Editing an antibody Fv against quinol monooxygenase YgiN

The target was quinol monooxygenase YgiN from Bacteroidota, whose residues appear here without a chain prefix: MNTPLYVFAKFHCQADKVKEMKALLQEFITETLANEEGCITYTYLQSTEDETLFTSLEIWQNSEVEAAHWEMEHMKRLLAKLPEVADGDAEITKYTRA

The starting Fv had a heavy chain (HC) and a light chain (LC), each numbered sequentially: VH: EVQLVESGAEVKKPGSSVKVSCMASGGTEISYTASWVRQAPGQGLEWMGGIILGPDLTNYAQKFQGRVTITADASTSTVYMELSSLRSEDTAVYYCARPDGKYVSVFGYLNLRVWGQGTTVTVSS VL: QSALTQPASLSGSPGQSITISCSGSSSDVGDLRSVSWYQQHPGKAPKLIIYDDSKRPSGVSDRLSGSKSGTTASLTISGLQAEDEADYYCSSRVKSKGGVFGGGTKLTVL

Here is the predicted structure of the unmutated complex.
């Protein structure tokens, strides 16, 4: 059986760029779901206590398809836009079901 | 723990190019980001540029734009920095550096946990 | 010069506390965000001692603390010891273009 990989990428946006970040994150969602067959779930969540704090919520069929995600053309294009809206590094944590 | 091992010291003439390598070993996590930082003798640290590994998306400091090229070879876990049109002012120690493996450094944030030993490049006539 | 200004040198006596400042040098820098601090002993690579303004990597003494207010960041070293004698660099981004280091501070322990 495939062992699904759960991935959370936590990051902040610039205080005056929340609207722009949300629009960019929607492009990440749309392109990933449209182009990556091994992607089970791919969305972004916003903190209720800090509007600049976000996390992805990702489920991949396995670690190989998650690794391939980083080599996709839409990832290169969309990651190039992040410096205009992001604030700080993204922290990525990975899990399998307990 | 990931370790970064850089290529050996270089002596170059003005007008030439240098390509320094940085090989990652010993770690199990996939690195997302690598950076190059230099330090001229008696001077401070100077960020040259970085790369997001996978898409190989690069960003260069304005001072080096047009002269620096950062590339990666995933099959050997090696990142390269090439600096062209060398001048005596490029004499420096060149460091590769990376954040902790779980971090992706979106350009402009220098959370550099792991450093290579440095490569001395001397540019003289 | 660097977009981030640090004092060129500071000194302190063993047991004292000392604070190293790091300030944006123009309006183009703006507020400092995600500030990091590095310690460098002679002949060695820099070592990350503070990231994300105030967080310490594992293995870094709690005598070192970072703080930030607007356009200025501070590194405080309490209980100064001989091994704290080193060069110290702050870093932050310059808008969306990439990172920059401060000019560095040589700390002498007398």
């Amino acid at each position: 059986m495939n062992t699904p990989l759960y991935v959370f990428a936590k990051f902040h946006c610039q205080a005056d760029k929340v609207k722009e970040m949300k629009a960019l994150l929607q492009e990440f969602i749309t392109e990933t779901l449209a182009n990556e067959e091994g992607c089970i779930t791919y969305t972004y969540l916003q903190s209720t206590e800090d509007e600049t704090l976000f996390t992805s919520l990702e489920i991949w069929q396995n670690s190989e398809v998650e690794a391939a995600h980083w080599e996709m053309e839409h990832m290169k294009r969309l990651l190039a836009k992040l410096p205009e809206v992001a604030d700080g590094d993204a922290e990525i944590t990975k899990y399998t079901r307990a | 723990e990931v370790q970064l091992v850089e290529s050996g010291a270089e002596v170059k003439k003005p007008g030439s190019s240098v390509k320094v390598s940085c090989m990652a070993s010993g770690g199990t996590e996939i690195s997302y980001t690598a950076s190059w930082v230099r330090q001229a003798p008696g001077q401070g640290l100077e960020w040259m540029g970085g790369i997001i590994l996978g898409p190989d998306l690069t960003n260069y400091a304005q001072k080096f734009q047009g002269r620096v090229t950062i590339t990666a070879d995933a099959s050997t876990s090696t990142v390269y920095m090439e600096l062209s049109s060398l001048r005596s002012e490029d004499t420096a120690v060149y460091y590769c550096a990376r954040p902790d493996g779980k971090y992706v450094s979106v350009f402009g944030y220098l959370n550099l946990r792991v450093w290579g030993q440095g490569t001395t490049v001397t540019v003289s006539s | 010069q660097s977009a981030l200004t640090q004092p060129a040198s500071l000194s302190g006596s063993p047991g004292q506390s000392i604070t190293i400042s790091c300030s944006g040098s123009s309006s183009d820098v703006g507020d400092l965000r995600s500030v990091s601090w590095y310690q460098q002993h002679p002949g060695k690579a820099p070592k990350l001692i503070i990231y994300d303004d105030s967080k310490r990597p594992s293995g870094v003494s709690d005598r070192l603390s970072g703080s930030k207010s607007g356009t200025t960041a501070s590194l405080t070293i309490s209980g100064l010891q001989a091994e704290d004698e080193a060069d110290y660099y702050c870093s932050s981004r310059v808008k969306s273009k990439g990172g920059v280091f401060g000019g560095g501070t040589k700390l002498t322990v007398l």

All structures and outcomes here were predicted by computation, and none was measured in an experiment.

Mutant 1 carried HC Y32R and LC S34T. HC Tyr32 had rested on Trp70 and Ile92 and hydrogen-bonded to Lys94, while LC Ser34 grazed Asp87 and Gly88. Predicted recognition of the target improved, and this became the parent sequence. HC Arg32 kept only the Trp70 contact, and LC Thr34 brushed Gly88, so the contacts did not explain the gain.

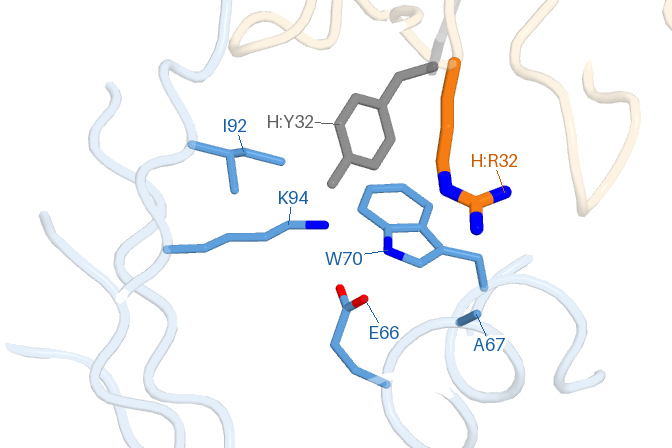
HC Y32R near Glu66, Trp70, Ile92 and Lys94, with the old side chain gray, the new one orange and target residues blue. These views use one predicted model apiece and draw its polar contacts as dashes; the description keeps to bonds found in a majority of the models.

Mutant 2 carried HC S105I/F107Y. HC Ser105 had hydrogen-bonded to Asp89, and HC Phe107 lay against Pro83, Ala86 and Gly88. The modelled interface became much weaker, and the parent sequence stayed. HC Tyr107 bonded to the Pro83 backbone, but HC Ile105 merely leaned on Asp89, and HC Val106 left Leu82. Putting hydrocarbon instead of a hydroxyl beside a carboxylate may have been costly.

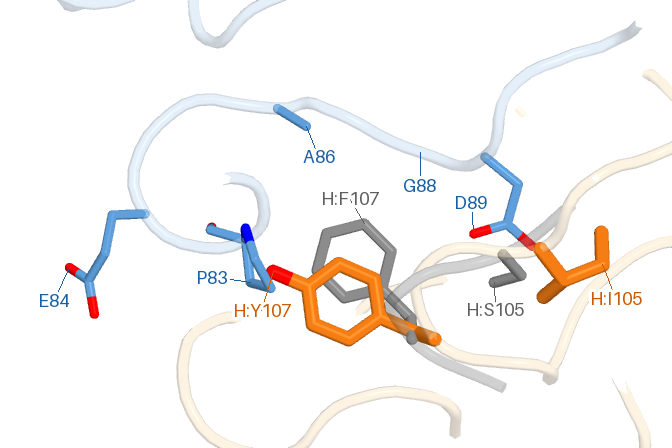
HC S105I/F107Y with Pro83, Ala86, Gly88 and Asp89.

Mutant 3 carried HC V106I/L110I and LC R93E/S96V. HC Val106 had sat on Leu82 and Pro83, and HC Leu110 on Gly88 and Asp89. LC Arg93 only skimmed the target, and LC Ser96 had no lasting contact. The edits were predicted to destabilize the complex and were dropped. HC Ile106 exchanged its packing for a backbone bond to Asp89, which HC Ile110 and LC Glu93 also touched. The lost nonpolar contact perhaps outweighed these bonds and contacts.

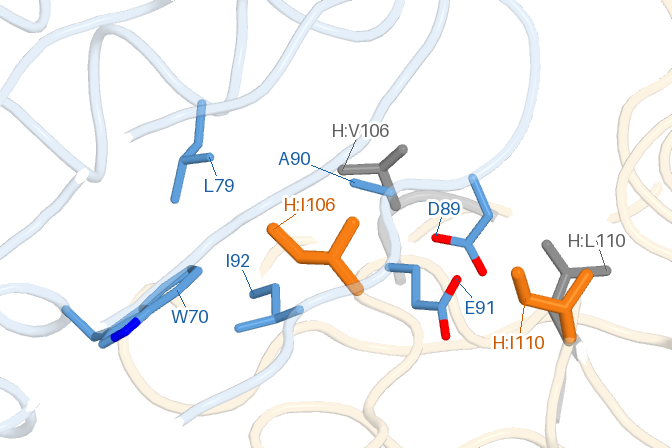
HC V106I/L110I near Trp70, Leu79 and Asp89, with the old binder superimposed on the new pose.

Mutant 4 carried HC P55V/V104F and LC R33Y/T34S. HC Pro55 had touched Trp70 and Lys76. HC Val104 lay on Trp70 and Ile92, with a backbone bond to Ala90. LC Arg33 formed a salt bridge with Asp87, and LC Thr34 brushed Gly88. Computed recognition improved, giving a new parent sequence. HC Val55 made a backbone hydrogen bond to Trp70 and packed against Glu71, Met75 and Lys76, while HC Phe104 added Leu79 and Ala90 to its packing. LC Tyr33 settled on Gln14, and HC Glu29 paired with Lys94. Valine has the backbone NH that proline lacks, a plausible advantage, although no edit was isolated.

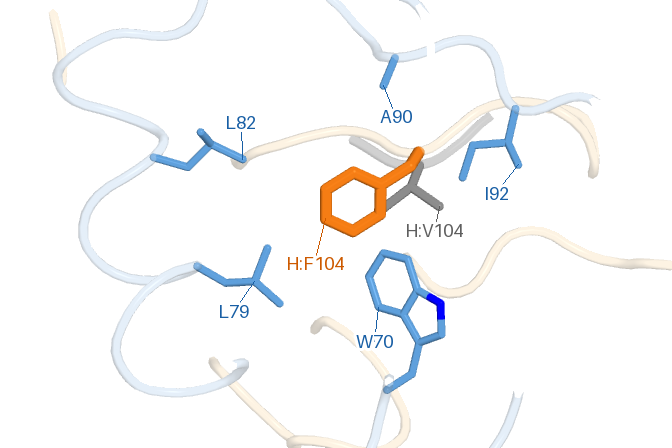
HC V104F with Trp70, Leu79, Ala90 and Ile92.

Mutant 5 carried HC R32I/Y103L/S105H/Y109H. In this parent sequence, HC Arg32 paired with Glu66 and lay on Trp70, HC Tyr103 touched Glu91, and HC Ser105 bonded to Asp89. HC Tyr109 bonded to the Ala86 backbone and covered Asp87 and Gly88. The predicted interface became far weaker, and the edits were discarded. HC Ile32 and HC Leu103 still packed, but HC His105 lost the hydrogen bond and HC His109 disengaged. Salt bridges to Glu66, Glu91 and Lys94 vanished too, suggesting an accumulation of polar losses.

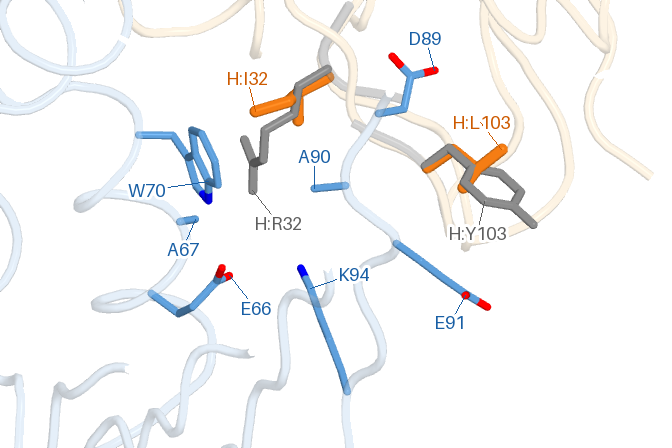
HC R32I/Y103L with Glu66, Trp70, Glu91 and Lys94.

Mutant 6 carried HC E29S/L57N and LC Y33F/S96E. HC Glu29 had paired with Lys94, and HC Leu57 lay on Leu79 and Ala80. LC Tyr33 touched Gln14, and LC Ser96 bonded to Glu84. The complex was computed to be about as stable as before, so the parent sequence stayed. HC Ser29 and LC Glu96 made no lasting contact, whereas HC Asn57 hydrogen-bonded to Lys76 and LC Phe33 added Asp87. Either the lost contacts mattered little or the new ones compensated.

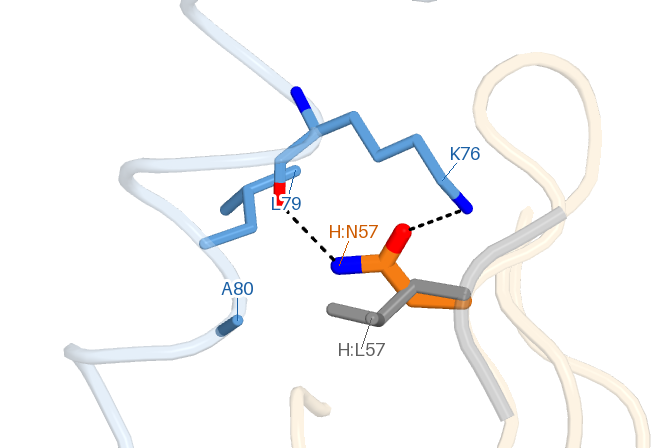
HC L57N with Lys76, Leu79 and Ala80.

Mutant 7 carried HC F104L/S105G/V106T and LC Y33V. HC Phe104 had contacted Trp70, Leu79, Ala90 and Ile92, HC Ser105 had bonded to Asp89, and HC Val106 had covered Leu82 and Pro83. LC Tyr33 lay on Gln14. Predicted recognition was much poorer, and nothing was kept. HC Leu104 retained Trp70 and the Ala90 backbone bond, while HC Gly105 and LC Val33 hardly reached the target. HC Thr106 traded its packing for a backbone bond to Asp89. Removing one hydroxyl from beside the acid and adding another at a nonpolar patch probably hurt.

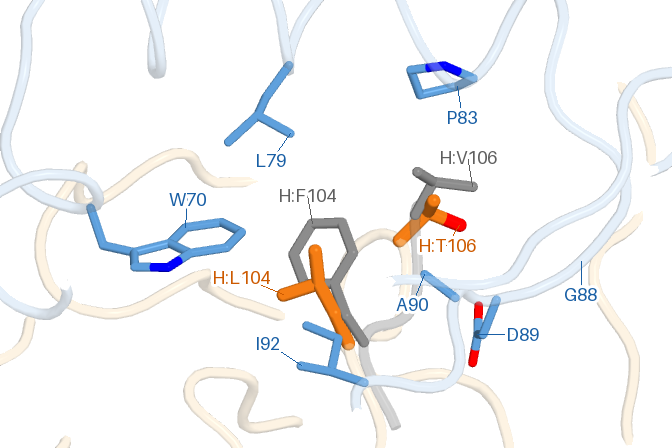
HC F104L/V106T with Trp70, Leu79, Pro83, Asp89 and Ile92.

Mutant 8 carried HC L57K/Y109F and LC S34A/R93Q. HC Leu57 had covered Leu79 and Ala80, and HC Tyr109 the loop from Ala86 to Gly88. LC Ser34 grazed that loop, and LC Arg93 bonded to the backbones of Pro83 and Ala86. The modelled interface became much weaker, leaving the parent sequence in place. HC Phe109 disengaged, LC Gln93 kept only the Ala86 bond, and LC Ala34 made a backbone bond to Asp87. HC Lys57 lost Leu79, and its charge may have suited this nonpolar spot near Lys76 poorly.

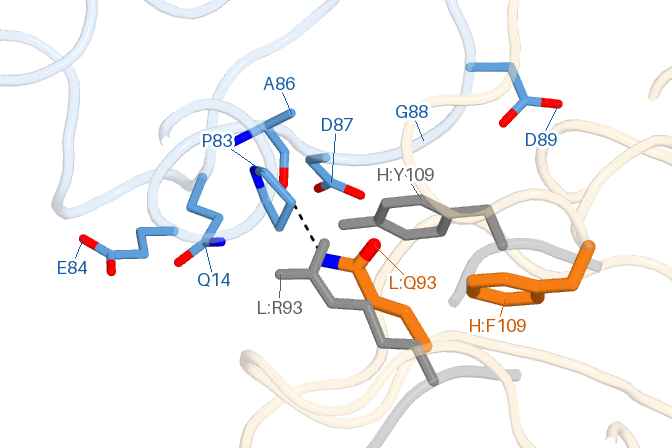
HC Y109F and LC R93Q with Pro83, Ala86, Asp87 and Gly88.

Mutant 9 carried HC E29W/S105Y/N111Y and LC S34R. HC Glu29 had paired with Lys94, HC Ser105 and HC Asn111 had both bonded to Asp89, and LC Ser34 had skimmed Asp87 and Gly88. The edits were predicted to destabilize the complex greatly and were dropped. LC Arg34 bonded to His12, but HC Trp29 found no partner, and neither new tyrosine hydrogen-bonded to Asp89. The rings were probably too large to bring their hydroxyls to the carboxylate.

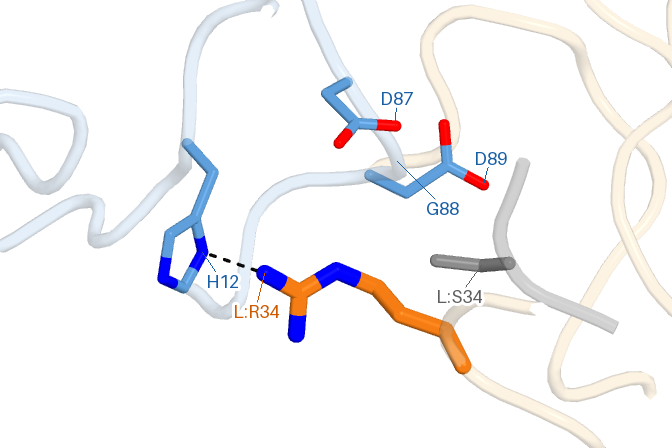
LC S34R with His12, Asp87, Gly88 and Asp89.

Mutant 10 carried HC G54T/V55R/L57H/Y109F. HC Gly54 had brushed Trp70 and Glu71, HC Val55 had bonded to Trp70 and packed beside it, and HC Leu57 had covered Leu79 and Ala80. HC Tyr109 lay along Ala86 to Gly88. Computed recognition was far poorer, and the parent sequence stayed. No reliable pose emerged, so new contacts could not be assigned. Crowding in CDR-H2, with arginine near Lys76, was one possible cause.

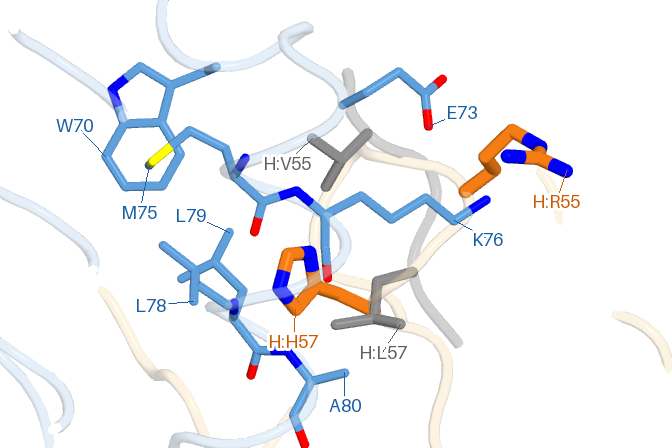
HC V55R/L57H superimposed on the earlier design's pose, near Trp70, Met75, Lys76 and Leu79.

Mutant 11 carried HC Y103H/Y109N. HC Tyr103 had rested on Glu91, and HC Tyr109 had bonded to Ala86 and covered Asp87 and Gly88. The predicted interface became neither clearly stronger nor weaker, and the edits were not adopted. HC His103 touched Asp89 and Glu91, and HC Asn109 kept Gly88. Glu91 switched its salt bridge from HC Lys102 to LC Lys55. Neither tyrosine appeared essential.

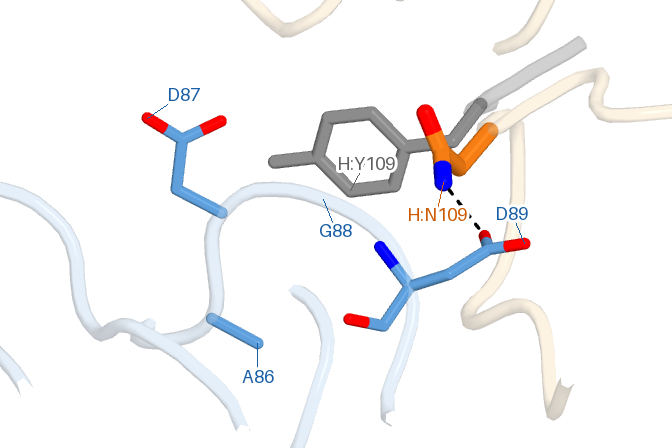
HC Y109N with Ala86, Asp87, Gly88 and Asp89.

Mutant 12 carried HC I52A/V106G. HC Ile52 had just reached Leu79, and HC Val106 had sat on Leu82 and Pro83. The modelled complex was strongly destabilized, and the parent sequence stayed. Both shortened residues lost contact, and HC Phe104 slipped off Ile92. The edits likely uncovered nonpolar surface, and glycine may also have loosened CDR-H3.

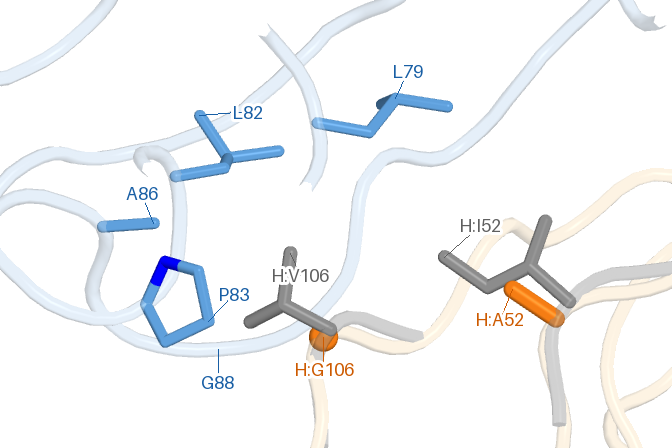
HC I52A/V106G with Leu79, Leu82 and Pro83.

Mutant 13 carried HC Y103K/Y109N/N111D and LC Y33E. HC Tyr103 had touched Glu91, HC Tyr109 had lain along Ala86 to Gly88, HC Asn111 had bonded to Asp89, and LC Tyr33 had rested on Gln14. Predicted recognition was poorer, and the edits were discarded. HC Lys103 and HC Asn109 made only glancing contact. HC Asp111 sat near Asp89 and LC Glu33 near Asp87, so repulsion from this acidic loop was a likely cause.

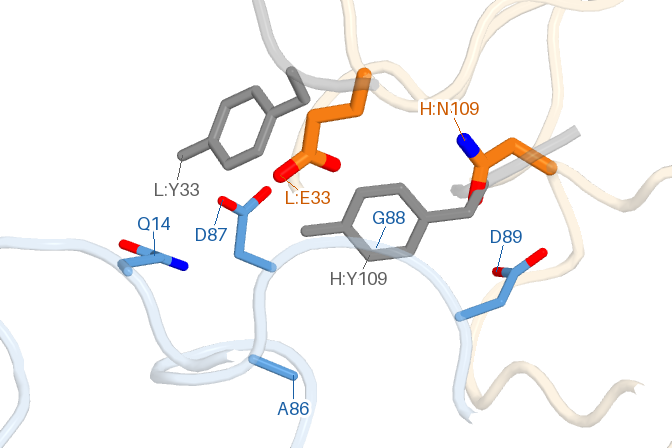
HC Y109N and LC Y33E with Gln14, Asp87 and Asp89.

Mutant 14 carried HC V55I/L57K/D100E/Y109S. HC Val55 had made its backbone bond to Trp70, HC Leu57 had covered Leu79 and Ala80, and HC Tyr109 had bonded to Ala86. HC Asp100 had no lasting contact. The computed interface became much weaker, and the parent sequence stayed. HC Ile55 lay on Lys76 and Leu79 without the Trp70 bond. HC Lys57 and HC Ser109 only grazed the target, and HC Glu100 remained unengaged. A poorer fit of CDR-H2 against the helices seemed likely.

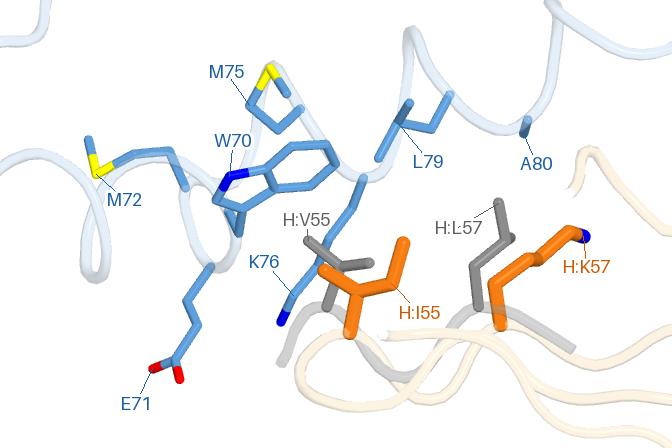
HC V55I/L57K with Trp70, Lys76, Leu79 and Ala80.

Mutant 15 carried HC F104L/Y109F and LC Y33R/R93Y. HC Phe104 had contacted Trp70, Leu79, Ala90 and Ile92, and HC Tyr109 the loop from Ala86 to Gly88. LC Tyr33 lay on Gln14, and LC Arg93 bonded to the Pro83 and Ala86 backbones. The edits were predicted to stabilize the complex, and this became the parent sequence. HC Leu104 kept Trp70 and the Ala90 bond, HC Phe109 disengaged, and LC Arg33 took over bonding to Pro83, which LC Tyr93 merely brushed. These sparser contacts did not explain the gain. They did suggest that HC F104L and HC Y109F had not by themselves caused the earlier declines.

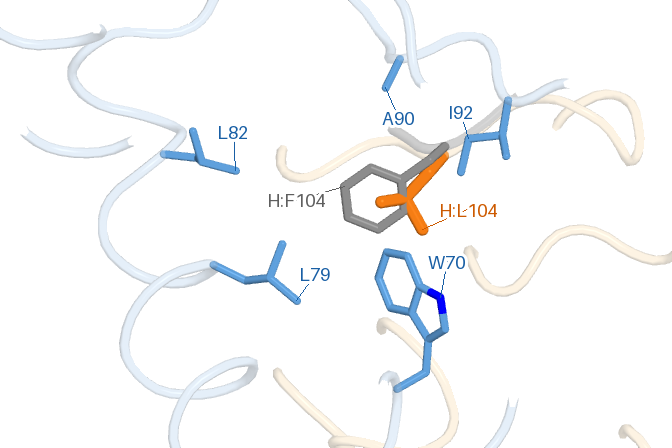
HC F104L with Trp70, Leu79, Ala90 and Ile92.

Mutant 16 carried HC V55P/V106L. HC Val55 had bonded to Trp70 and packed against it, Glu71, Met75 and Lys76, while HC Val106 covered Leu82 and Pro83. Modelled recognition was poorer, and the parent sequence stayed. HC Pro55 kept only Lys76 and HC Leu106 only Leu82, and LC Arg33 moved from Pro83 to Asp87. The missing backbone NH and the altered branching could each have contributed.

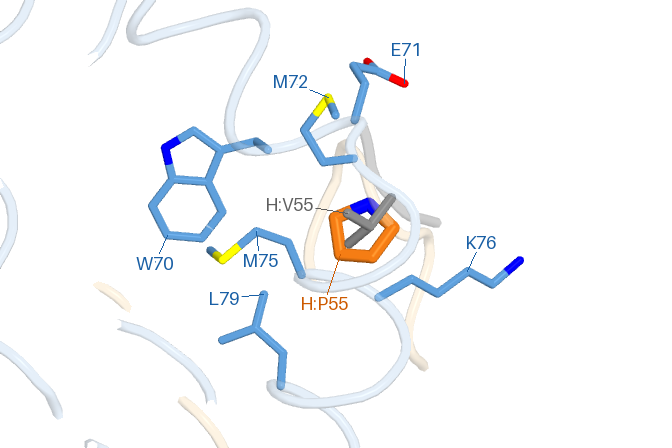
HC V55P with Trp70, Glu71, Met75 and Lys76.

Mutant 15 was therefore the best design overall, with a confidently modelled interface and far better predicted binding than the start. Its net edits were HC Y32R/P55V/V104L/Y109F and LC R93Y, giving this sequence: VH: EVQLVESGAEVKKPGSSVKVSCMASGGTEISRTASWVRQAPGQGLEWMGGIILGVDLTNYAQKFQGRVTITADASTSTVYMELSSLRSEDTAVYYCARPDGKYLSVFGFLNLRVWGQGTTVTVSS VL: QSALTQPASLSGSPGQSITISCSGSSSDVGDLRSVSWYQQHPGKAPKLIIYDDSKRPSGVSDRLSGSKSGTTASLTISGLQAEDEADYYCSSYVKSKGGVFGGGTKLTVL

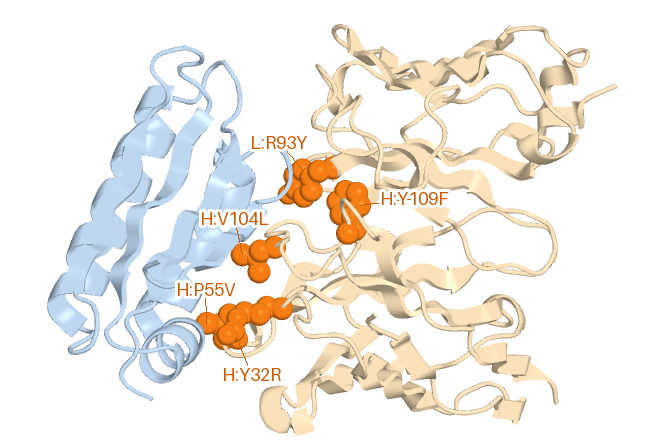
The final complex, with the target pale blue, the binder pale orange and the side chains that differ from the start as orange spheres.

What the predictions favored, always inferred from combined edits, was closely fitting nonpolar side chains on the target's helices. Trp70 was met by HC Arg32, by leucine or phenylalanine at HC 104, and by HC Val55 with its backbone bond. Leu82 and Pro83 were best served by HC Val106, with HC Phe107 alongside, and every replacement of that valine accompanied a decline. Near Leu79 and Ala80, HC 57 suited leucine and tolerated asparagine.

The acidic loop and adjoining strand favored well-placed polar partners. HC Ser105 bonded to Asp89, and every mutant lacking it fared far worse. HC Lys102 paired with Glu91, and backbone bonds joined HC Lys102 to Ile92 and HC Leu104 to Ala90. HC 103, HC 109 and LC 33 were more permissive. The predictions argued against acids facing Asp87 or Asp89, positive charge at HC 55 or HC 57, proline at HC 55, and resizing HC 105 or HC 106.